Side-chain changes in an antibody Fv against a Cupriavidus OB-fold protein

Target, a bacterial OB-fold domain-containing protein from Cupriavidus: MQRILTTTALAAALGLSAAGASAQYTGPSTVPVMTVKALQADGKDDQQAVLRGKIVSSVGDERYLFSDGTGQIKVKIKARTWPAQKPVDAQTTVELVGEYDKELIGESHFDVKEIRLP

Starting Fv: VH: QVQLPESGPRLVKPSETLSLTCSVSGESISNRNYAWTWIRQHPGKGLEWIGNILSSGSTNYSPSLKTRLTISIDTSKNQFYLRLNSATAADTAVYYCARGNYDGDIPYPLLMGIDVWGQGTTVTVSS VL: DIVMTQSPLSLPVTPGEPASISCRSSQSLDDSDGGTQVDWYLQKPGQSPQLLIYLISVRASGVPDRFSGSGSGTYFTLKISRVEAEDVGVYYCMQVDPTTGTFGQGTKVEIK

In silico complex, binder last:
Amino acid sequence: MQRILTTTALAAALGLSAAGASAQYTGPSTVPVMTVKALQADGKDDQQAVLRGKIVSSVGDERYLFSDGTGQIKVKIKARTWPAQKPVDAQTTVELVGEYDKELIGESHFDVKEIRLP
Amino acid sequence: QVQLPESGPRLVKPSETLSLTCSVSGESISNRNYAWTWIRQHPGKGLEWIGNILSSGSTNYSPSLKTRLTISIDTSKNQFYLRLNSATAADTAVYYCARGNYDGDIPYPLLMGIDVWGQGTTVTVSS
Amino acid sequence: DIVMTQSPLSLPVTPGEPASISCRSSQSLDDSDGGTQVDWYLQKPGQSPQLLIYLISVRASGVPDRFSGSGSGTYFTLKISRVEAEDVGVYYCMQVDPTTGTFGQGTKVEIK
């Protein structure tokens, strides 16, 4: 009797047209939209990705806990990366553009380069 | 301030339908970010999750109650409802309605806690 | 069909001392398509339950930092670093899934 809200439609609906990760380039991008679970299972060190979900808490030292419902990952967000005009809280849906920092020993994290408010 | 008063008959005869209303104030029940939830607490026992309903009308039910349970929503009245058919003495409990935080627009639905609770209403199933 | 089992069921405490409550699931919560979602609630005497922790470790708004949650797989813990008199009541863990929810049986915390 387990029902699973399939994420297949969400992944298709979240299929960003390949808009670039650069703030100045607005054309197609090859940076994939990924789930936290997929990134942690199969992601390579320095792999670029777009994550869609919520920044659910601050854990100090410019680090935050991020969740997209498939998993949780620590994200590093420097002060200048935050949107200047709109506050972001745990209820705000964001897209995080960045790269995976995979550690063989210790905790892997995601280095955020850009926050988009979809 | 969001409030979730429960209302309905406090005494239900065995085999009849237990029916409750949750009247939501301070927030629109049409908000897609919430799962409107029923929970009960039997005398001297713990909490039991009953089920929820989204503003879309989509429902999720406890497997143990599913065959007797209907949860429905009326967005024009800002209310959602519990109906539990074929009541027995085992259904005697304090019934709570509650607001669960929900986001279904991300890769997998995220539940961020049941953060607003009604005061509860006692329903007794007795002849 | 997940069962959440709390330990201990009764926890007498002395104010100022730490307290710890555990919750064990009958199945690993890491095996689903979704991530693990476990909440903790407190029901103070004569009150409705209130949310303390969601997503295993995230404190709800207004919850003091003496409360912390942790865990993975089948084993989850709520810790109170220094118990205060106002912390008495029944604590519940809850496994959370978009289609179901399951509470533990509760842990009654009371002053010795």

The site covered target strand residues Arg52 to Ser57, the Asp68 to Gly71 loop, a second loop around Gln91, and helical Lys37. The Fv met it mainly through CDR-H3, CDR-L1 and CDR-L2. Numbering is sequential along each chain, and antibody residues are labelled heavy or light. Nothing was measured: all structures and binding effects are computational predictions. Each variant was built on and compared with the incumbent, the best design so far.

The first variant, serine in place of light Thr99, underperformed in silico. This CDR-L3 threonine had no consistent target contact, yet without its methyl group the complex could not be modelled reliably. The contacts do not explain why.

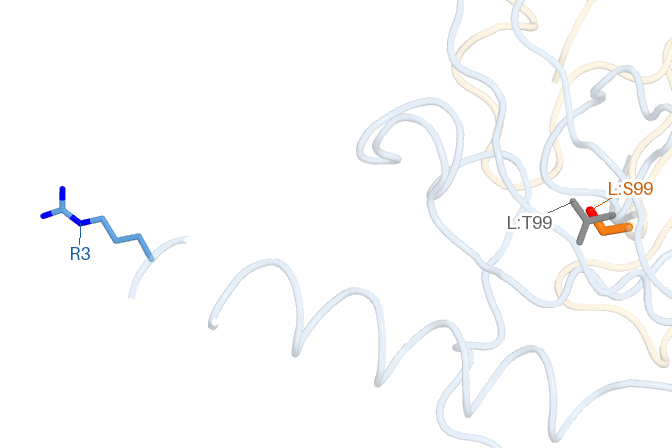
Serine in place of light Thr99 near target Arg3, with the old side chain gray, the new one orange and target residues blue. These views use one predicted model apiece and draw its polar contacts as dashes; the text goes by what most predictions agree on, which may be fewer bonds.

Glutamate in place of heavy Leu110 gave a large predicted loss. The CDR-H3 leucine had grazed target Lys54, Ser67 and Gly69, while the variant had no dependable binding position. A charge may be hard to accommodate there, even with a lysine nearby.

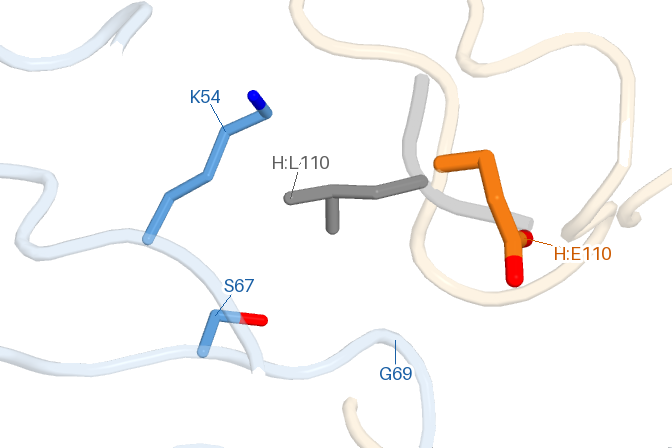
Glutamate in place of heavy Leu110, overlaid on the earlier pose, with target Lys54, Ser67 and Gly69.

With asparagine in place of heavy Asp105, the Fv was expected to be a much weaker binder. The aspartate had a backbone hydrogen bond with target Arg52, and the variant's placement was uncertain. Asparagine is similar in shape but neutral, so negative charge near that arginine probably mattered.

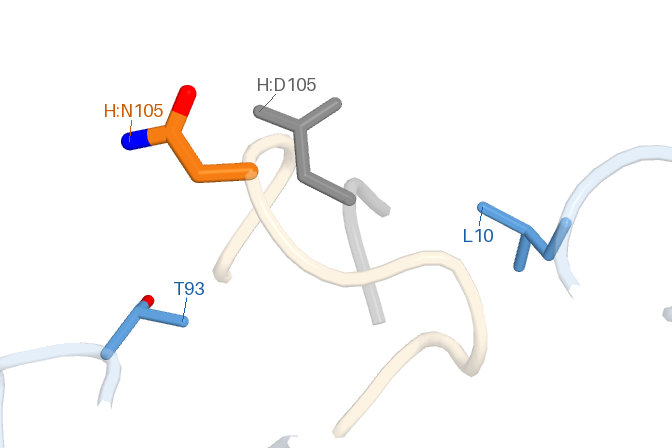
Asparagine in place of heavy Asp105, overlaid on the earlier pose, with target Leu10 and Thr93.

Phenylalanine in place of both heavy Tyr108 and light Tyr54, plus valine in place of light Leu55, underperformed in silico. Heavy Tyr108 had lain against target Gly69 and Thr70, hydrogen bonding backbone to backbone with target Asp68. Light Tyr54, in the framework, had brushed target Val56, while light Leu55 packed against it and had a backbone hydrogen bond with target Gln72. No reliable complex emerged, and the two lost hydroxyls cannot be separated from the shortened leucine.

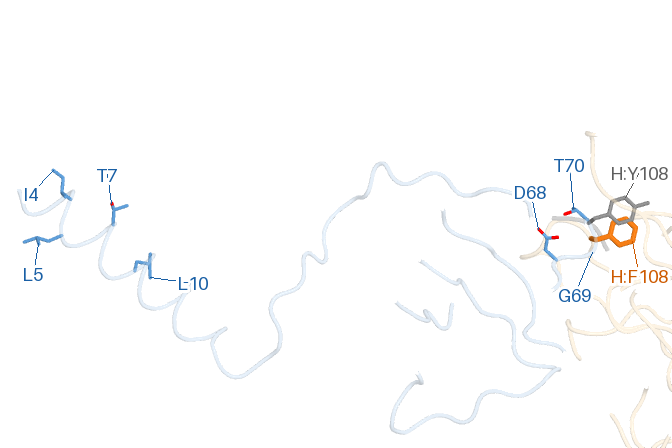
Phenylalanine in place of heavy Tyr108, with target residues including Asp68, Gly69 and Thr70.

Aspartate in place of light Ser32 left predicted binding about level, so the incumbent stayed. Both residues had a backbone hydrogen bond with target Lys37, and the new charge formed no salt bridge. Light Gly34 gained a backbone hydrogen bond with that lysine and heavy Ile106 reached target Arg52, without evident benefit.

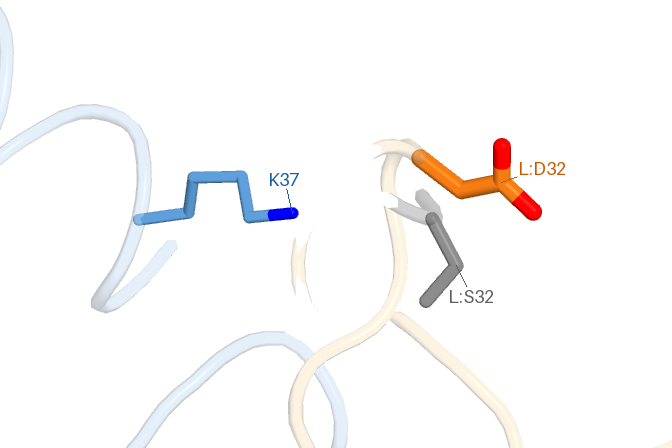
Aspartate in place of light Ser32, beside target Lys37.

Phenylalanine in place of heavy Ile106, aspartate in place of light Gly34 and leucine in place of light Val58 were together predicted to destabilize the complex severely. The isoleucine had rested on target Gly53 and Asp68, the glycine had skimmed target Lys37, Gly69 and Thr70, and the valine had packed against target Val56. The variant could not be placed with confidence. Every change added bulk, so crowding is plausible, but none can be singled out.

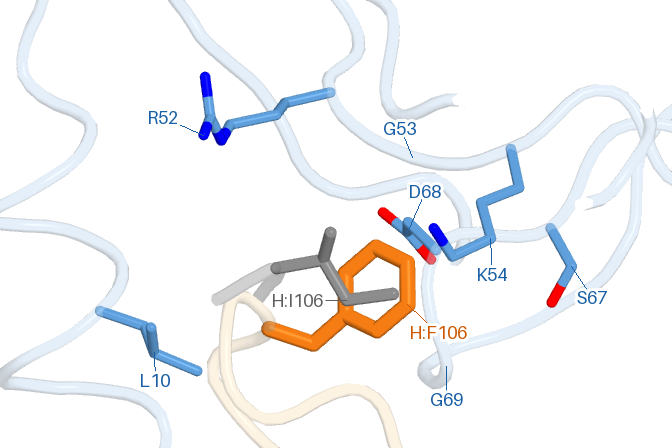
Phenylalanine in place of heavy Ile106, overlaid on the earlier pose, with target residues including Gly53, Lys54 and Asp68.

Leucine in place of light Asp33 brought a large predicted loss and left the binding mode unresolved. The aspartate had made only glancing contact with target Lys37 and Thr70. A hydrophobic side chain may be a poor fit for this polar stretch of CDR-L1.

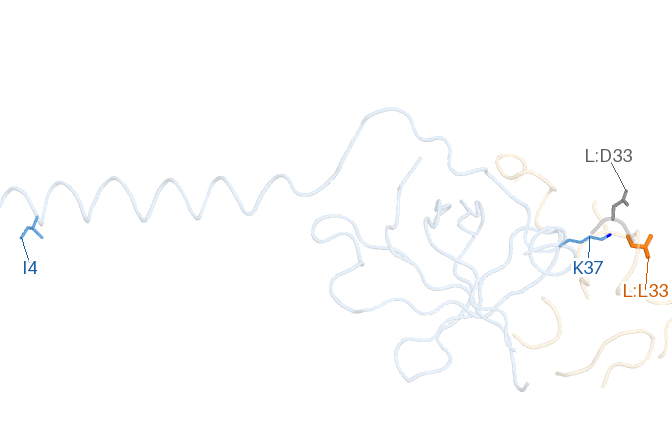
Leucine in place of light Asp33, with target Ile4 and Lys37.

A variant with threonine in place of heavy Gly104, alanine in place of heavy Pro109 and isoleucine in place of light Gly35 badly underperformed in silico. Heavy Gly104 had no regular target contact and heavy Pro109 only brushed target Gly69, but light Gly35 had hydrogen bonded backbone to backbone with target Gly69 and Thr70. No trustworthy complex was found. Isoleucine could obstruct that close approach, though any of the changes could have reshaped a loop.

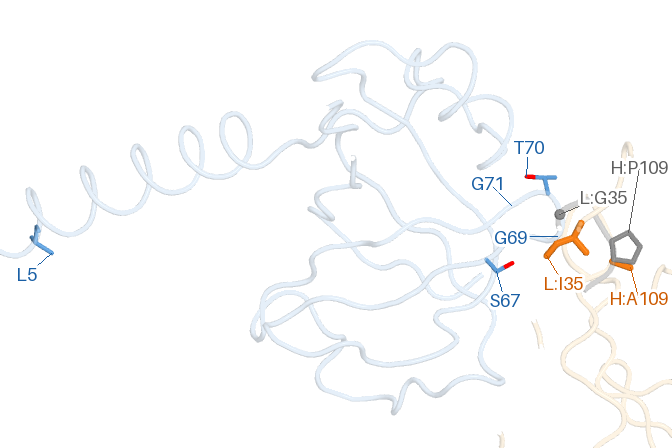
Isoleucine in place of light Gly35 and alanine in place of heavy Pro109, with target residues including Gly69, Thr70 and Gly71.

Asparagine in place of light Asp97 was expected to make a weaker binder. This CDR-L3 aspartate had no lasting target contact, so the contacts do not account for the loss or for the variant's uncertain placement.

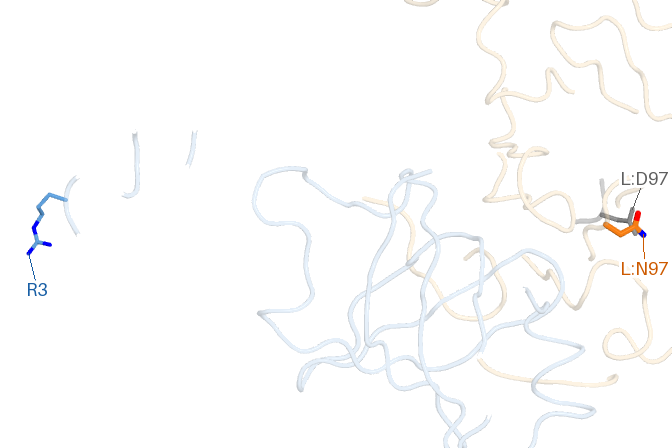
Asparagine in place of light Asp97, near target Arg3.

Proline in place of heavy Asn101, methionine in place of heavy Leu111 and lysine in place of light Asp33 produced a large predicted gain, and all three entered the incumbent. The proline packed against target Gln91, which the asparagine had only grazed. The methionine, like the leucine, made no consistent contact, and the lysine brushed target Lys37 and Thr70 as the aspartate had. Heavy Asp105 also gained a salt bridge with target Arg52. Proline may have stiffened CDR-H3 in a useful shape, but no change was tested alone. Negative charge at light position 33 was evidently dispensable in this combination.

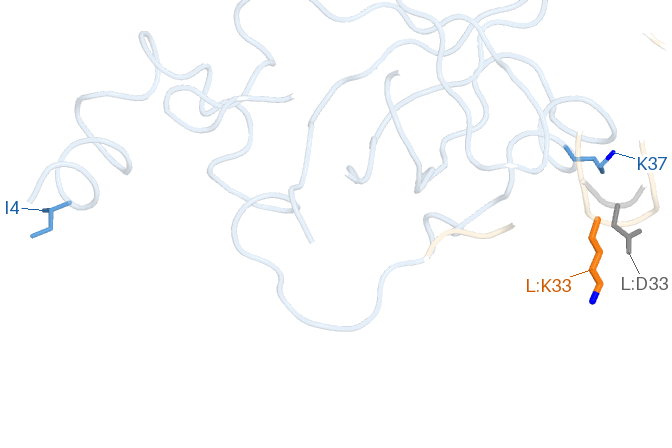
Lysine in place of light Asp33, with target Ile4 and Lys37.

Threonine in place of light Asp31 outperformed the new incumbent in silico and was kept. The aspartate had no stable target contact, whereas the threonine had a backbone hydrogen bond with target Lys37, and light Asp30 gained a salt bridge to the same lysine. Removing a neighbouring negative charge may have let CDR-L1 present that aspartate better.

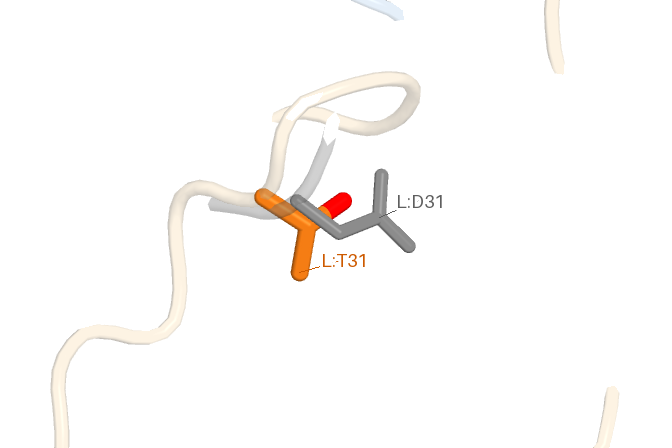
Threonine in place of light Asp31, with no target residue close enough to be drawn.

Histidine in place of heavy Tyr108 was predicted to destabilize the complex greatly. It kept both the backbone hydrogen bond with target Asp68 and the packing against target Gly69 and Thr70, so the contacts alone do not explain this. The smaller, more polar ring may have covered the loop less well.

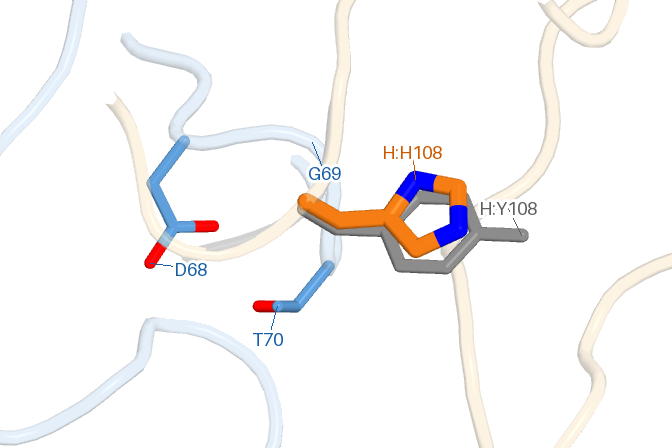
Histidine in place of heavy Tyr108, with target Asp68, Gly69 and Thr70.

With histidine in place of heavy Met112, the predicted loss was large. Methionine had packed against target Lys54 and Gln91, and the variant lacked a convincing binding position. A flexible, nonpolar chain probably fits along the lysine's hydrocarbon stem better than a rigid, polar ring does.

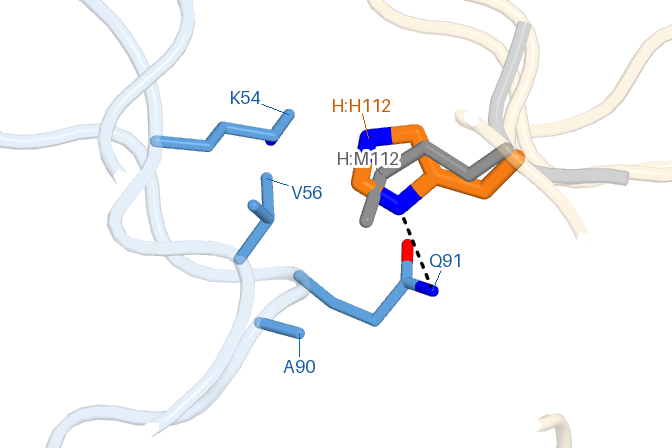
Histidine in place of heavy Met112, with target Lys54, Val56, Ala90 and Gln91.

Leucine in place of heavy Ile106 was predicted to stabilize the complex and was carried forward. In the incumbent, isoleucine packed only against target Asp68, whereas leucine also reached target Gly53 and Lys54. Heavy Leu110 settled against target Gly69 too. Moving the branch away from the backbone apparently improved the fit without adding bulk.

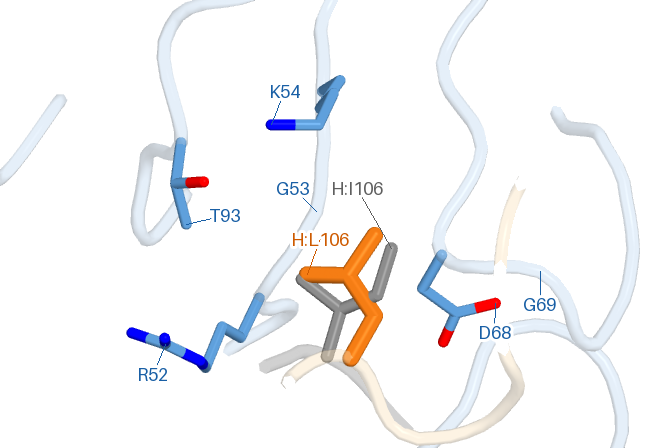
Leucine in place of heavy Ile106, with target residues including Gly53, Lys54 and Asp68.

That variant was the best overall, with a confidently modelled interface and a large predicted gain over the start. It carried heavy Pro101, Leu106 and Met111, and light Thr31 and Lys33.

Final Fv: VH: QVQLPESGPRLVKPSETLSLTCSVSGESISNRNYAWTWIRQHPGKGLEWIGNILSSGSTNYSPSLKTRLTISIDTSKNQFYLRLNSATAADTAVYYCARGPYDGDLPYPLMMGIDVWGQGTTVTVSS VL: DIVMTQSPLSLPVTPGEPASISCRSSQSLDTSKGGTQVDWYLQKPGQSPQLLIYLISVRASGVPDRFSGSGSGTYFTLKISRVEAEDVGVYYCMQVDPTTGTFGQGTKVEIK

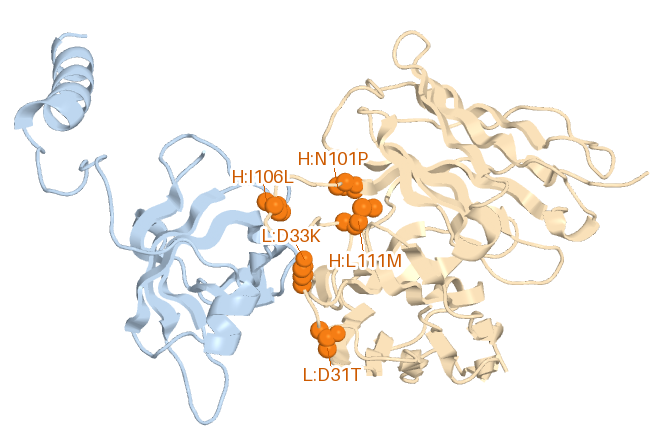
The final complex, with the target pale blue, the Fv pale orange and side chains that differ from the start as orange spheres.

For this target, the predictions favor a largely nonpolar CDR-H3 surface: heavy Leu106 over target Gly53, Lys54 and Asp68, heavy Pro107 against target Thr35 and Asp68, heavy Tyr108 and Leu110 on the target's Gly69 loop, and heavy Met112 beside target Lys54. Heavy Pro101 covered target Gln91, though its own contribution was not isolated. Acidic residues were favored where they could pair, with heavy Asp103 on target Lys54 and light Asp30 on target Lys37. Heavy Asp105 also seems worth keeping, although its salt bridge did not persist in the final model. Light Gly35 supplied close backbone pairing with target Gly69 and Thr70, while light Leu55 and Val58 covered target Val56 and Ser57.

The predictions argue against glutamate at heavy position 110, histidine at heavy 108 or 112, and leucine at light 33. They favor threonine over aspartate at light 31, and leaving light Asp97 and Thr99 alone despite their lack of consistent target contact.